Design review of a minibinder against an ACT domain-containing protein

The target was an ACT domain-containing protein from Nitrososphaerota.

Target sequence: MKRKYLVLVEAYFQPNILEKLVGFLRRRNYEYRRLTFTKISDEHAVIIFEVSCNDYELEQLMKNYQGFPEVIKVEFCKTLEDVSALELSEEVVHLSKNIL

Starting binder sequence: NKELEKFVEEVLKLPLKNVVVHLPFSGDEHIKAAEELVEKGAKVAINFPANDPDVPEDFSLEEMLKRIEEEAKKQ

Modelled complex:
Amino acid sequence: MKRKYLVLVEAYFQPNILEKLVGFLRRRNYEYRRLTFTKISDEHAVIIFEVSCNDYELEQLMKNYQGFPEVIKVEFCKTLEDVSALELSEEVVHLSKNIL
Amino acid sequence: NKELEKFVEEVLKLPLKNVVVHLPFSGDEHIKAAEELVEKGAKVAINFPANDPDVPEDFSLEEMLKRIEEEAKKQ
Repeated sequence: MKRKYLVLVEAYFQPNILEKLVGFLRRRNYEYRRLTFTKISDEHAVIIFEVSCNDYELEQLMKNYQGFPEVIKVEFCKTLEDVSALELSEEVVHLSKNIL
Repeated sequence: NKELEKFVEEVLKLPLKNVVVHLPFSGDEHIKAAEELVEKGAKVAINFPANDPDVPEDFSLEEMLKRIEEEAKKQ
């Protein structure tokens, strides 16, 4: 059964970081929406998006993203309200609330 | 491609703090544009084309530039 998840990625800001993350989603045919991309510092970026997938597909996404050397932290939640319960930087939490 | 390059050039002339740039997702060139815009301080939101109810039906780069200019003036 597909569910909507919010995925939050904190990563080093490097050339092609968005291409790598989005390329994975496209190659694996993930249904994703409302992707937001911004810097939180000169060296760090945040990528946030909604994905519609089952629990197995979500587990695979999380494992593969954590395998990228550019990815510092990846988390997910079912609703925007749950973002503040995640172990993420205050800037990431603030950005997620301002996007939606 | 040349229209996208001009769009990026015009956006980069604006104060980008707290500006959200909306791009349709249509390929690698839009991803590269998003990376350049974010490098220069913009926030970028990529909306999927077709069947996304949150994307305006008549979405164009010219209209997006006007919206960004309006947002920049509010700051």

All structures and outcomes described here were computed, and none was confirmed by experiment.

Per the model, the binder replacements F25M/G27A/I46V/D52N probably impaired recognition of the target. In the starting design, F25 had rested against target V22 and R26, strand residue I46 had paired with target L35, and D52 had formed a salt bridge with target R33. The variant could not be placed reliably, so the cause was unclear, and the starting design remained the baseline.

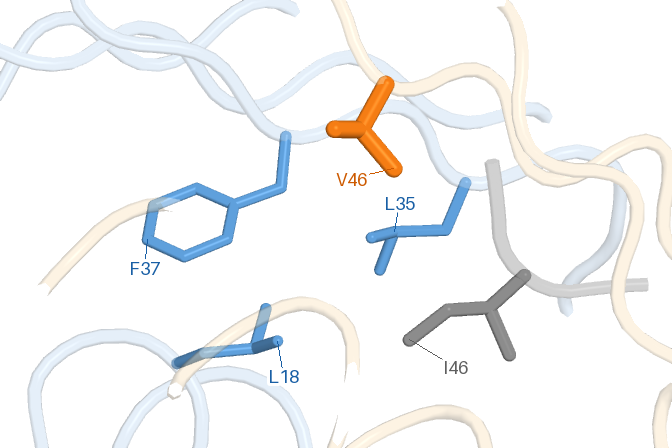
I46V is overlaid on the earlier pose near target L18, L35 and F37, with the old side chain gray, the new one orange and target residues blue. Throughout, dashed lines are the polar contacts of just the one model drawn; a bond that most other predictions lack is treated as absent in the text.

Judged against the baseline, A45I/I46F/N47D/D58N conferred improved predicted binding. On the binder strand, I45 packed against target T36, while F46 kept its hold on target L35, reached L18 and added a backbone hydrogen bond with R34. Binder D47 formed a salt bridge with target R34, and position 58 stayed out of steady contact. Larger hydrophobic side chains plausibly filled the interface better, though no replacement was tested alone. All four were carried forward.

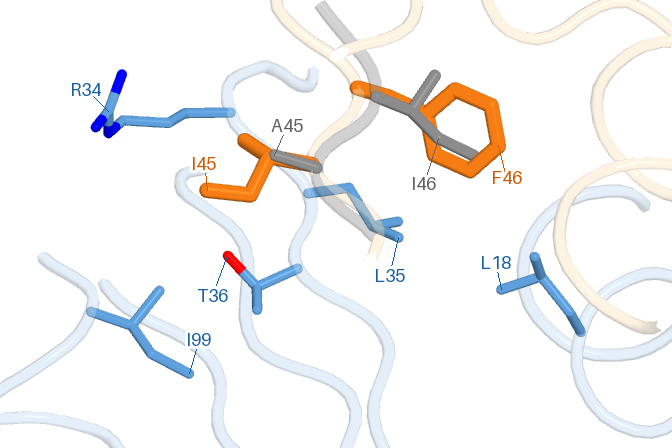
I46F and A45I are shown with target L18, R34, L35, T36 and I99.

Variant I45F/D47P/D52F behaved as an improved binder in the model and became the baseline. F45 traded packing against target T36 for R34, I99 and L100, a surface that may suit a broad ring. Binder P47 made a backbone hydrogen bond with target R34, and binder P49 met target Y32. The salt bridges from both aspartates disappeared, as did a bond from binder E35 to the target N16 backbone, so these were apparently dispensable here.

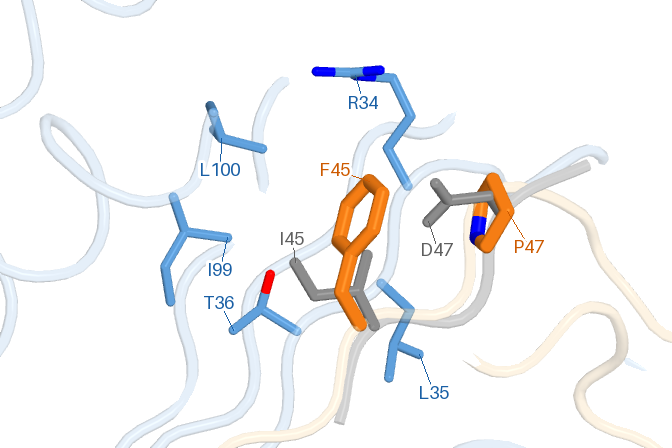
I45F and D47P are shown with target R34, T36, I99 and L100.

S26N/A34L/F46Y probably impaired recognition severely, according to the model, and was dropped. Binder S26 had hydrogen-bonded to target Y32, while binder A34 and F46 had both lain near target L18. No dependable pose emerged, but extra bulk or a hydroxyl may have fitted poorly in that nonpolar region.

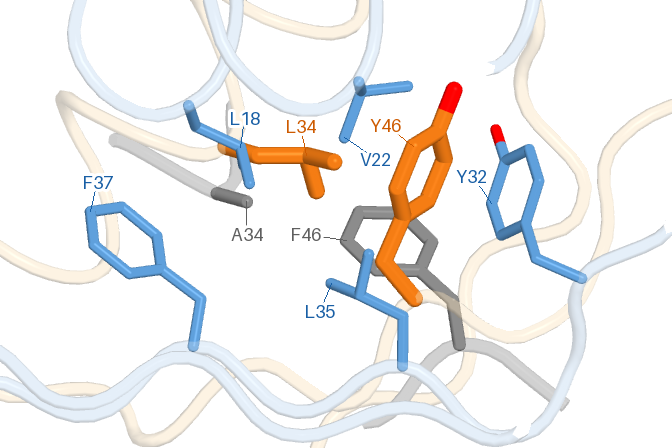
F46Y and A34L are shown with target L18, V22, L35 and F37.

Relative to the baseline, D28N/V38E/K43Y/F52M conferred greatly diminished predicted binding. D28 had formed a salt bridge with target R26, V38 had nestled among target F13, F37, T38 and K39, and binder K43 had lain against target T38 and L95. Losing the charge pair or putting a charge beside aromatic rings could have been costly, although the variant's placement was uncertain.

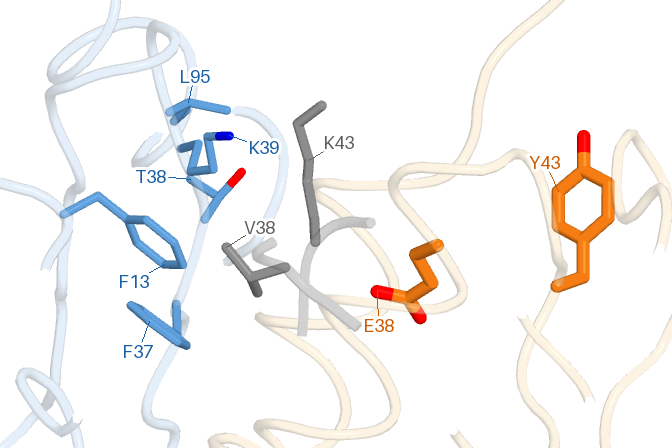
V38E and K43Y are overlaid on the earlier pose near target F13, F37, T38 and L95.

Variant E39D/F46Y was modelled as a badly compromised binder with no trustworthy pose. In the baseline, E39 had touched target F13, and F46 had covered target L18 and L35. This second setback involving F46Y suggested that a hydroxyl was unwelcome beside those leucines, though the shorter D39 could also have contributed.

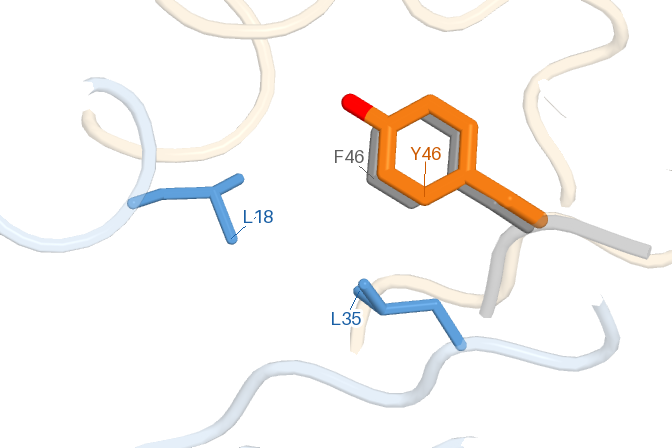
F46Y is shown with target L18 and L35.

Per the model, S26Y/E36K probably enhanced recognition, and both replacements were kept. Where serine had only hydrogen-bonded to target Y32, binder Y26 packed against target Y32 and L35, bonded to the target R34 backbone and used its own backbone to bond with target R26. Binder A50 gained a backbone bond with target Y32 and binder F45 spread onto target L35 and T36, while binder P47 and P49 lost the contacts gained earlier. Binder K36 made no lasting contact, so the tyrosine was the likelier contributor.

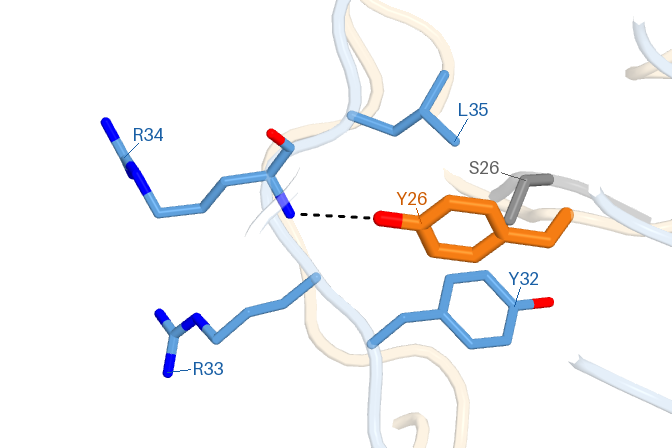
S26Y is shown with target Y32, R33, R34 and L35.

Against this new baseline, A34L/V38I conferred sharply diminished predicted binding. A34 had only grazed target L18 and F37, and V38 had also contacted target F37. Both replacements kept the hydrophobic character but added volume, so crowding between the helix and the target was plausible, with no reliable structure to confirm it.

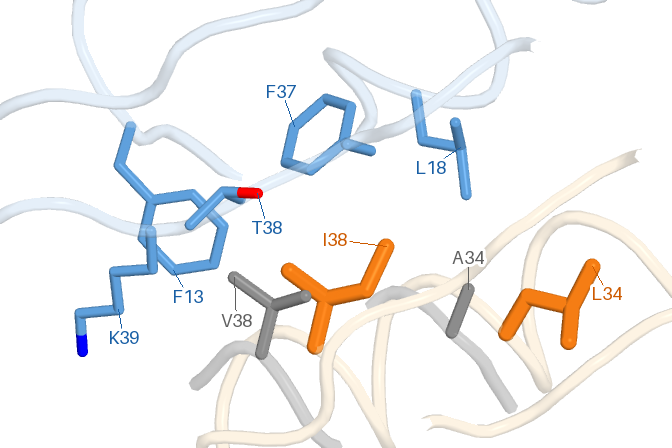
V38I and A34L are shown with target F13, L18, F37 and T38.

Variant Y26W/E35D/V38L/P49D behaved as a heavily compromised binder in the prediction, which left its position unresolved. E35 had hydrogen-bonded to the backbone of target N16 through E19, at the start of a helix, where a carboxylate can cap exposed amide groups. Aspartate may have been too short for this, but the contacts of binder Y26, V38 and P49 were also at stake.

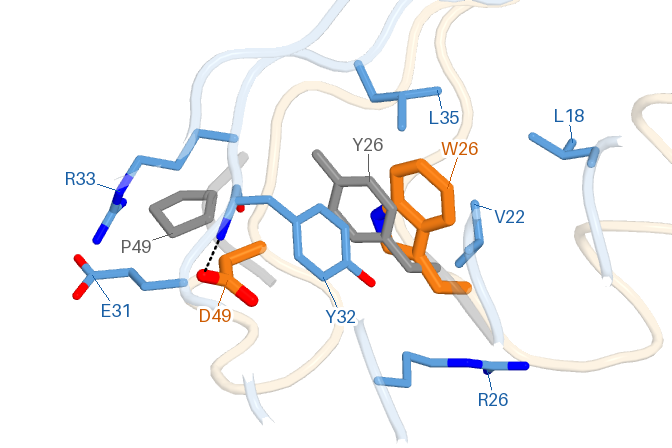
Y26W and P49D are shown with target R26, Y32, R33 and L35.

The model indicated that V44L/P49I probably impaired recognition to a large degree. V44 had paired with target F37 through its backbone, and P49 had leaned on target R33. Leucine can make the same backbone bond, and without a credible pose the contacts did not explain the loss.

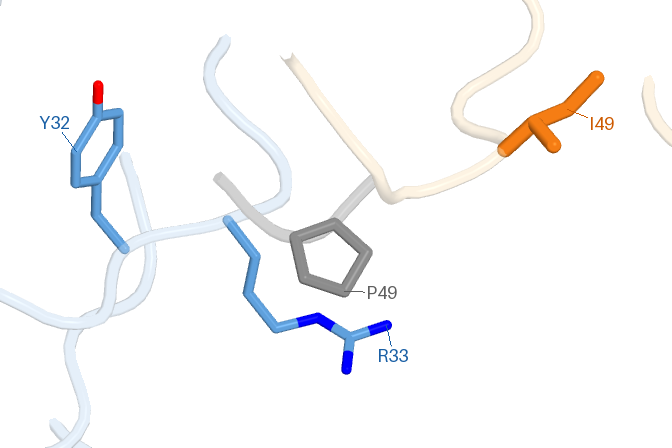
P49I is overlaid on the earlier pose near target Y32 and R33.

Compared with the baseline, I31F/A42F conferred diminished predicted binding. F31 met target L18, E19 and V22, as isoleucine had, and F42 merely brushed target T38. Despite some new packing elsewhere, binder E35 lost its bonds to the backbone of target I17 and L18, and binder D28 approached the like-charged target E19. The larger rings may have nudged the binder helix out of position.

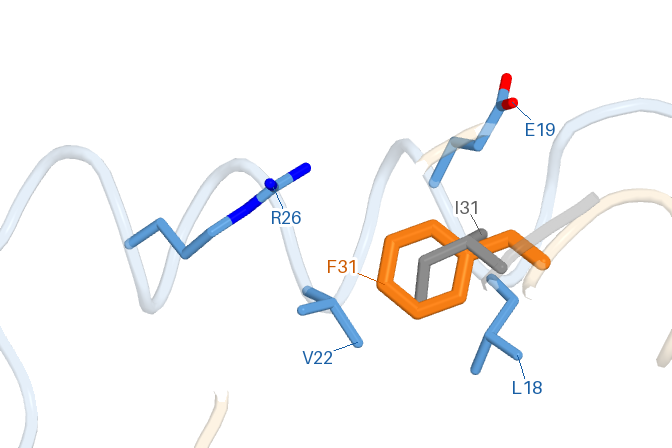
I31F is shown with target L18, E19, V22 and R26.

Variant E35K/V38S was predicted to be a severely compromised binder and had no well-defined pose. Lysine could not accept the hydrogen bonds that E35 had received from the target helix, and serine offered less nonpolar surface to target F13 and F37. Either change could have accounted for the decline.

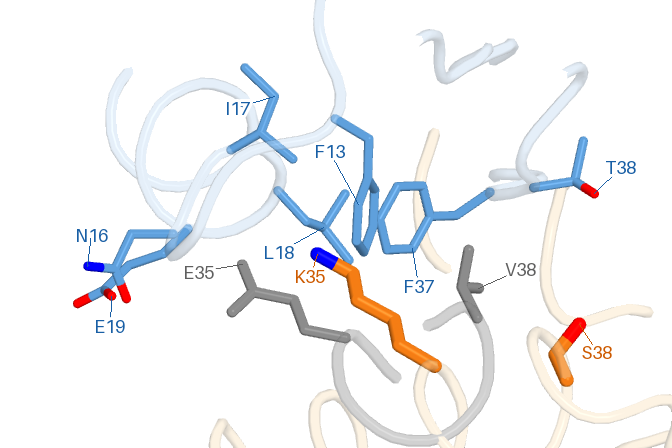
E35K and V38S are overlaid on the earlier pose near target F13, N16 through E19, and F37.

Per the model, E35W/F45M/P49Y/F52R probably impaired recognition greatly. It removed both the helix-capping carboxylate and the ring that had covered target R34, L35 and T36. It also altered binder P49, beside target R33, whereas binder F52 had lacked a steady partner. The complex was too uncertain to separate these effects.

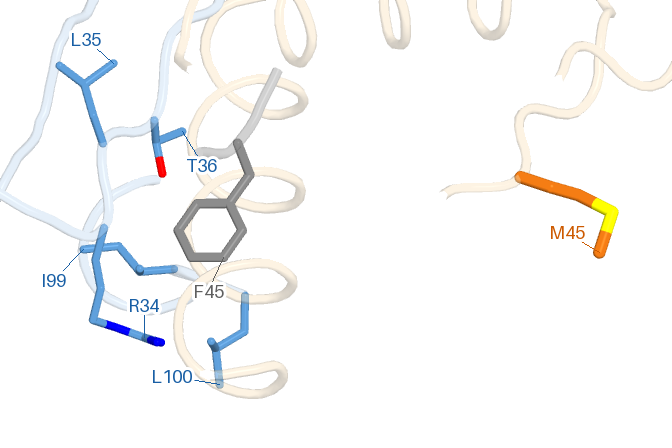
F45M is overlaid on the earlier pose near target R34, L35, T36, I99 and L100.

Judged against the baseline, E39P/V44R/P47L conferred much weaker predicted binding, with no convincing placement. E39 had contacted target F13, V44 had paired with target F37, and P47 had only skimmed target R34. Proline may have distorted the binder helix, or arginine may have disturbed the paired strand.

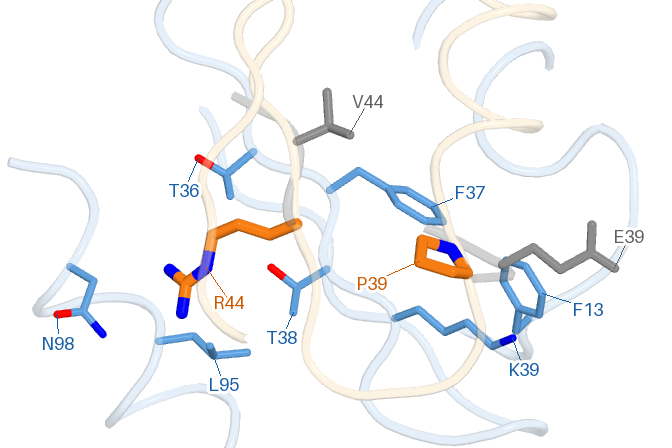
V44R and E39P are shown with target F13, T36, F37 and T38.

Variant E39V/F52N behaved as an improved binder in the model and became the baseline. V39 packed against target F13, as glutamate had, and a nonpolar side chain may suit that ring better. Binder position 52 still had no steady partner, and binder E35 lost its bond to the target I17 backbone, so the contacts alone did not explain the gain.

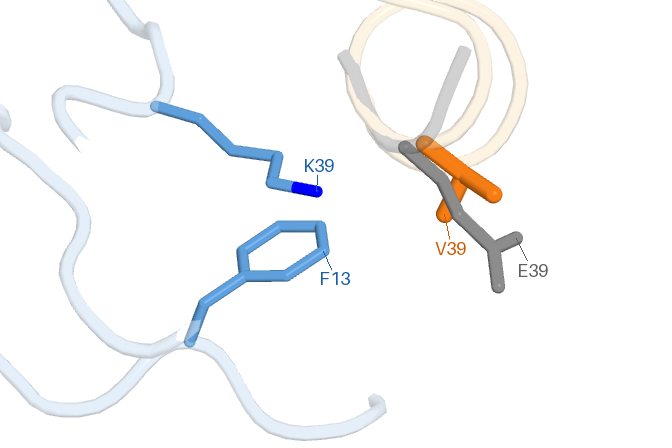
E39V is shown with target F13 and K39.

V38T/K43E/V44A probably impaired modelled recognition substantially. Binder T38 still touched target F13 and F37 but no longer target T38 or K39. Binder E43 exchanged target L95 for T36, and binder E35 lost its packing against target F37. Binder A44 retained the backbone bond, suggesting that strand pairing was insufficient without the surrounding side-chain fit.

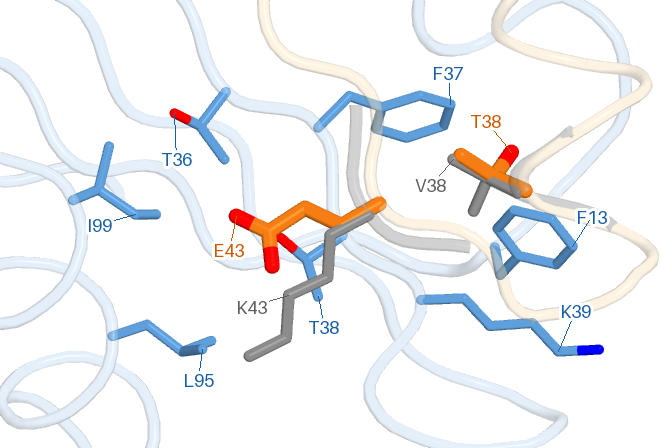
V38T and K43E are shown with target F13, T36, F37, T38, K39 and L95.

Relative to the baseline, Y26T/V38A/F45A/F46I conferred far weaker predicted binding. It removed three aromatic rings that had converged around target L35 and trimmed the valine beside target F37. No reliable pose remained, consistent with a broad loss of packing.

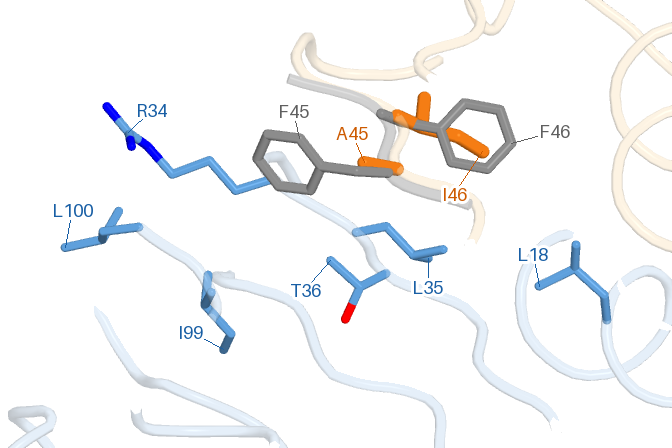
F46I and F45A are shown with target L18, R34, L35, I99 and L100.

The best design overall was therefore the baseline established by E39V/F52N, with a confidently modelled interface and far better predicted binding than the start. It carried S26Y/E36K/E39V/A45F/I46F/N47P/D52N/D58N.

Final binder sequence: NKELEKFVEEVLKLPLKNVVVHLPFYGDEHIKAAEKLVVKGAKVFFPFPANNPDVPENFSLEEMLKRIEEEAKKQ

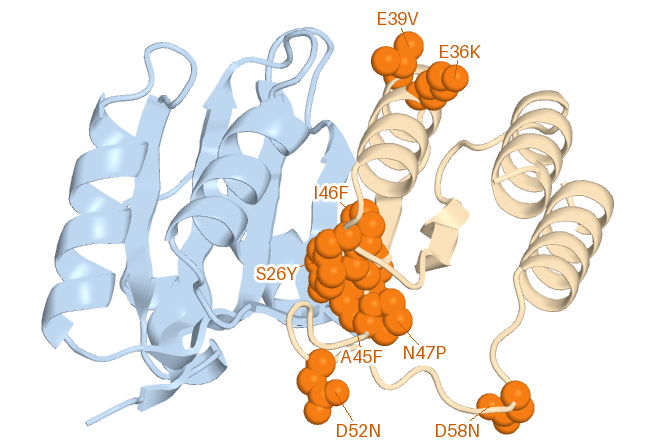
The final complex is shown with the target pale blue, the binder pale orange and the side chains that differ from the start as orange spheres.

The predictions favored a binder that paired its backbone with the target strand, through V44, F46 and A50, and surrounded that pairing with aromatic side chains. These were tyrosine at 26 against target Y32 and L35, phenylalanine at 45 over target R34 through T36, I99 and L100, and phenylalanine at 46 against target L18 and L35. On the binder helix, they favored aspartate at 28 opposite target R26, isoleucine at 31, a helix-capping glutamate at 35, and compact nonpolar residues in A34, V38 and V39. Binder K43 stayed against target T38 and L95, while salt bridges to target R33 and R34 appeared optional.

The predictions disfavored every variant that replaced binder E35, V38, K43 or V44, enlarged I31 or A34, or put tyrosine at 46. Because those replacements always came with others, each is a reason for caution rather than an isolated effect.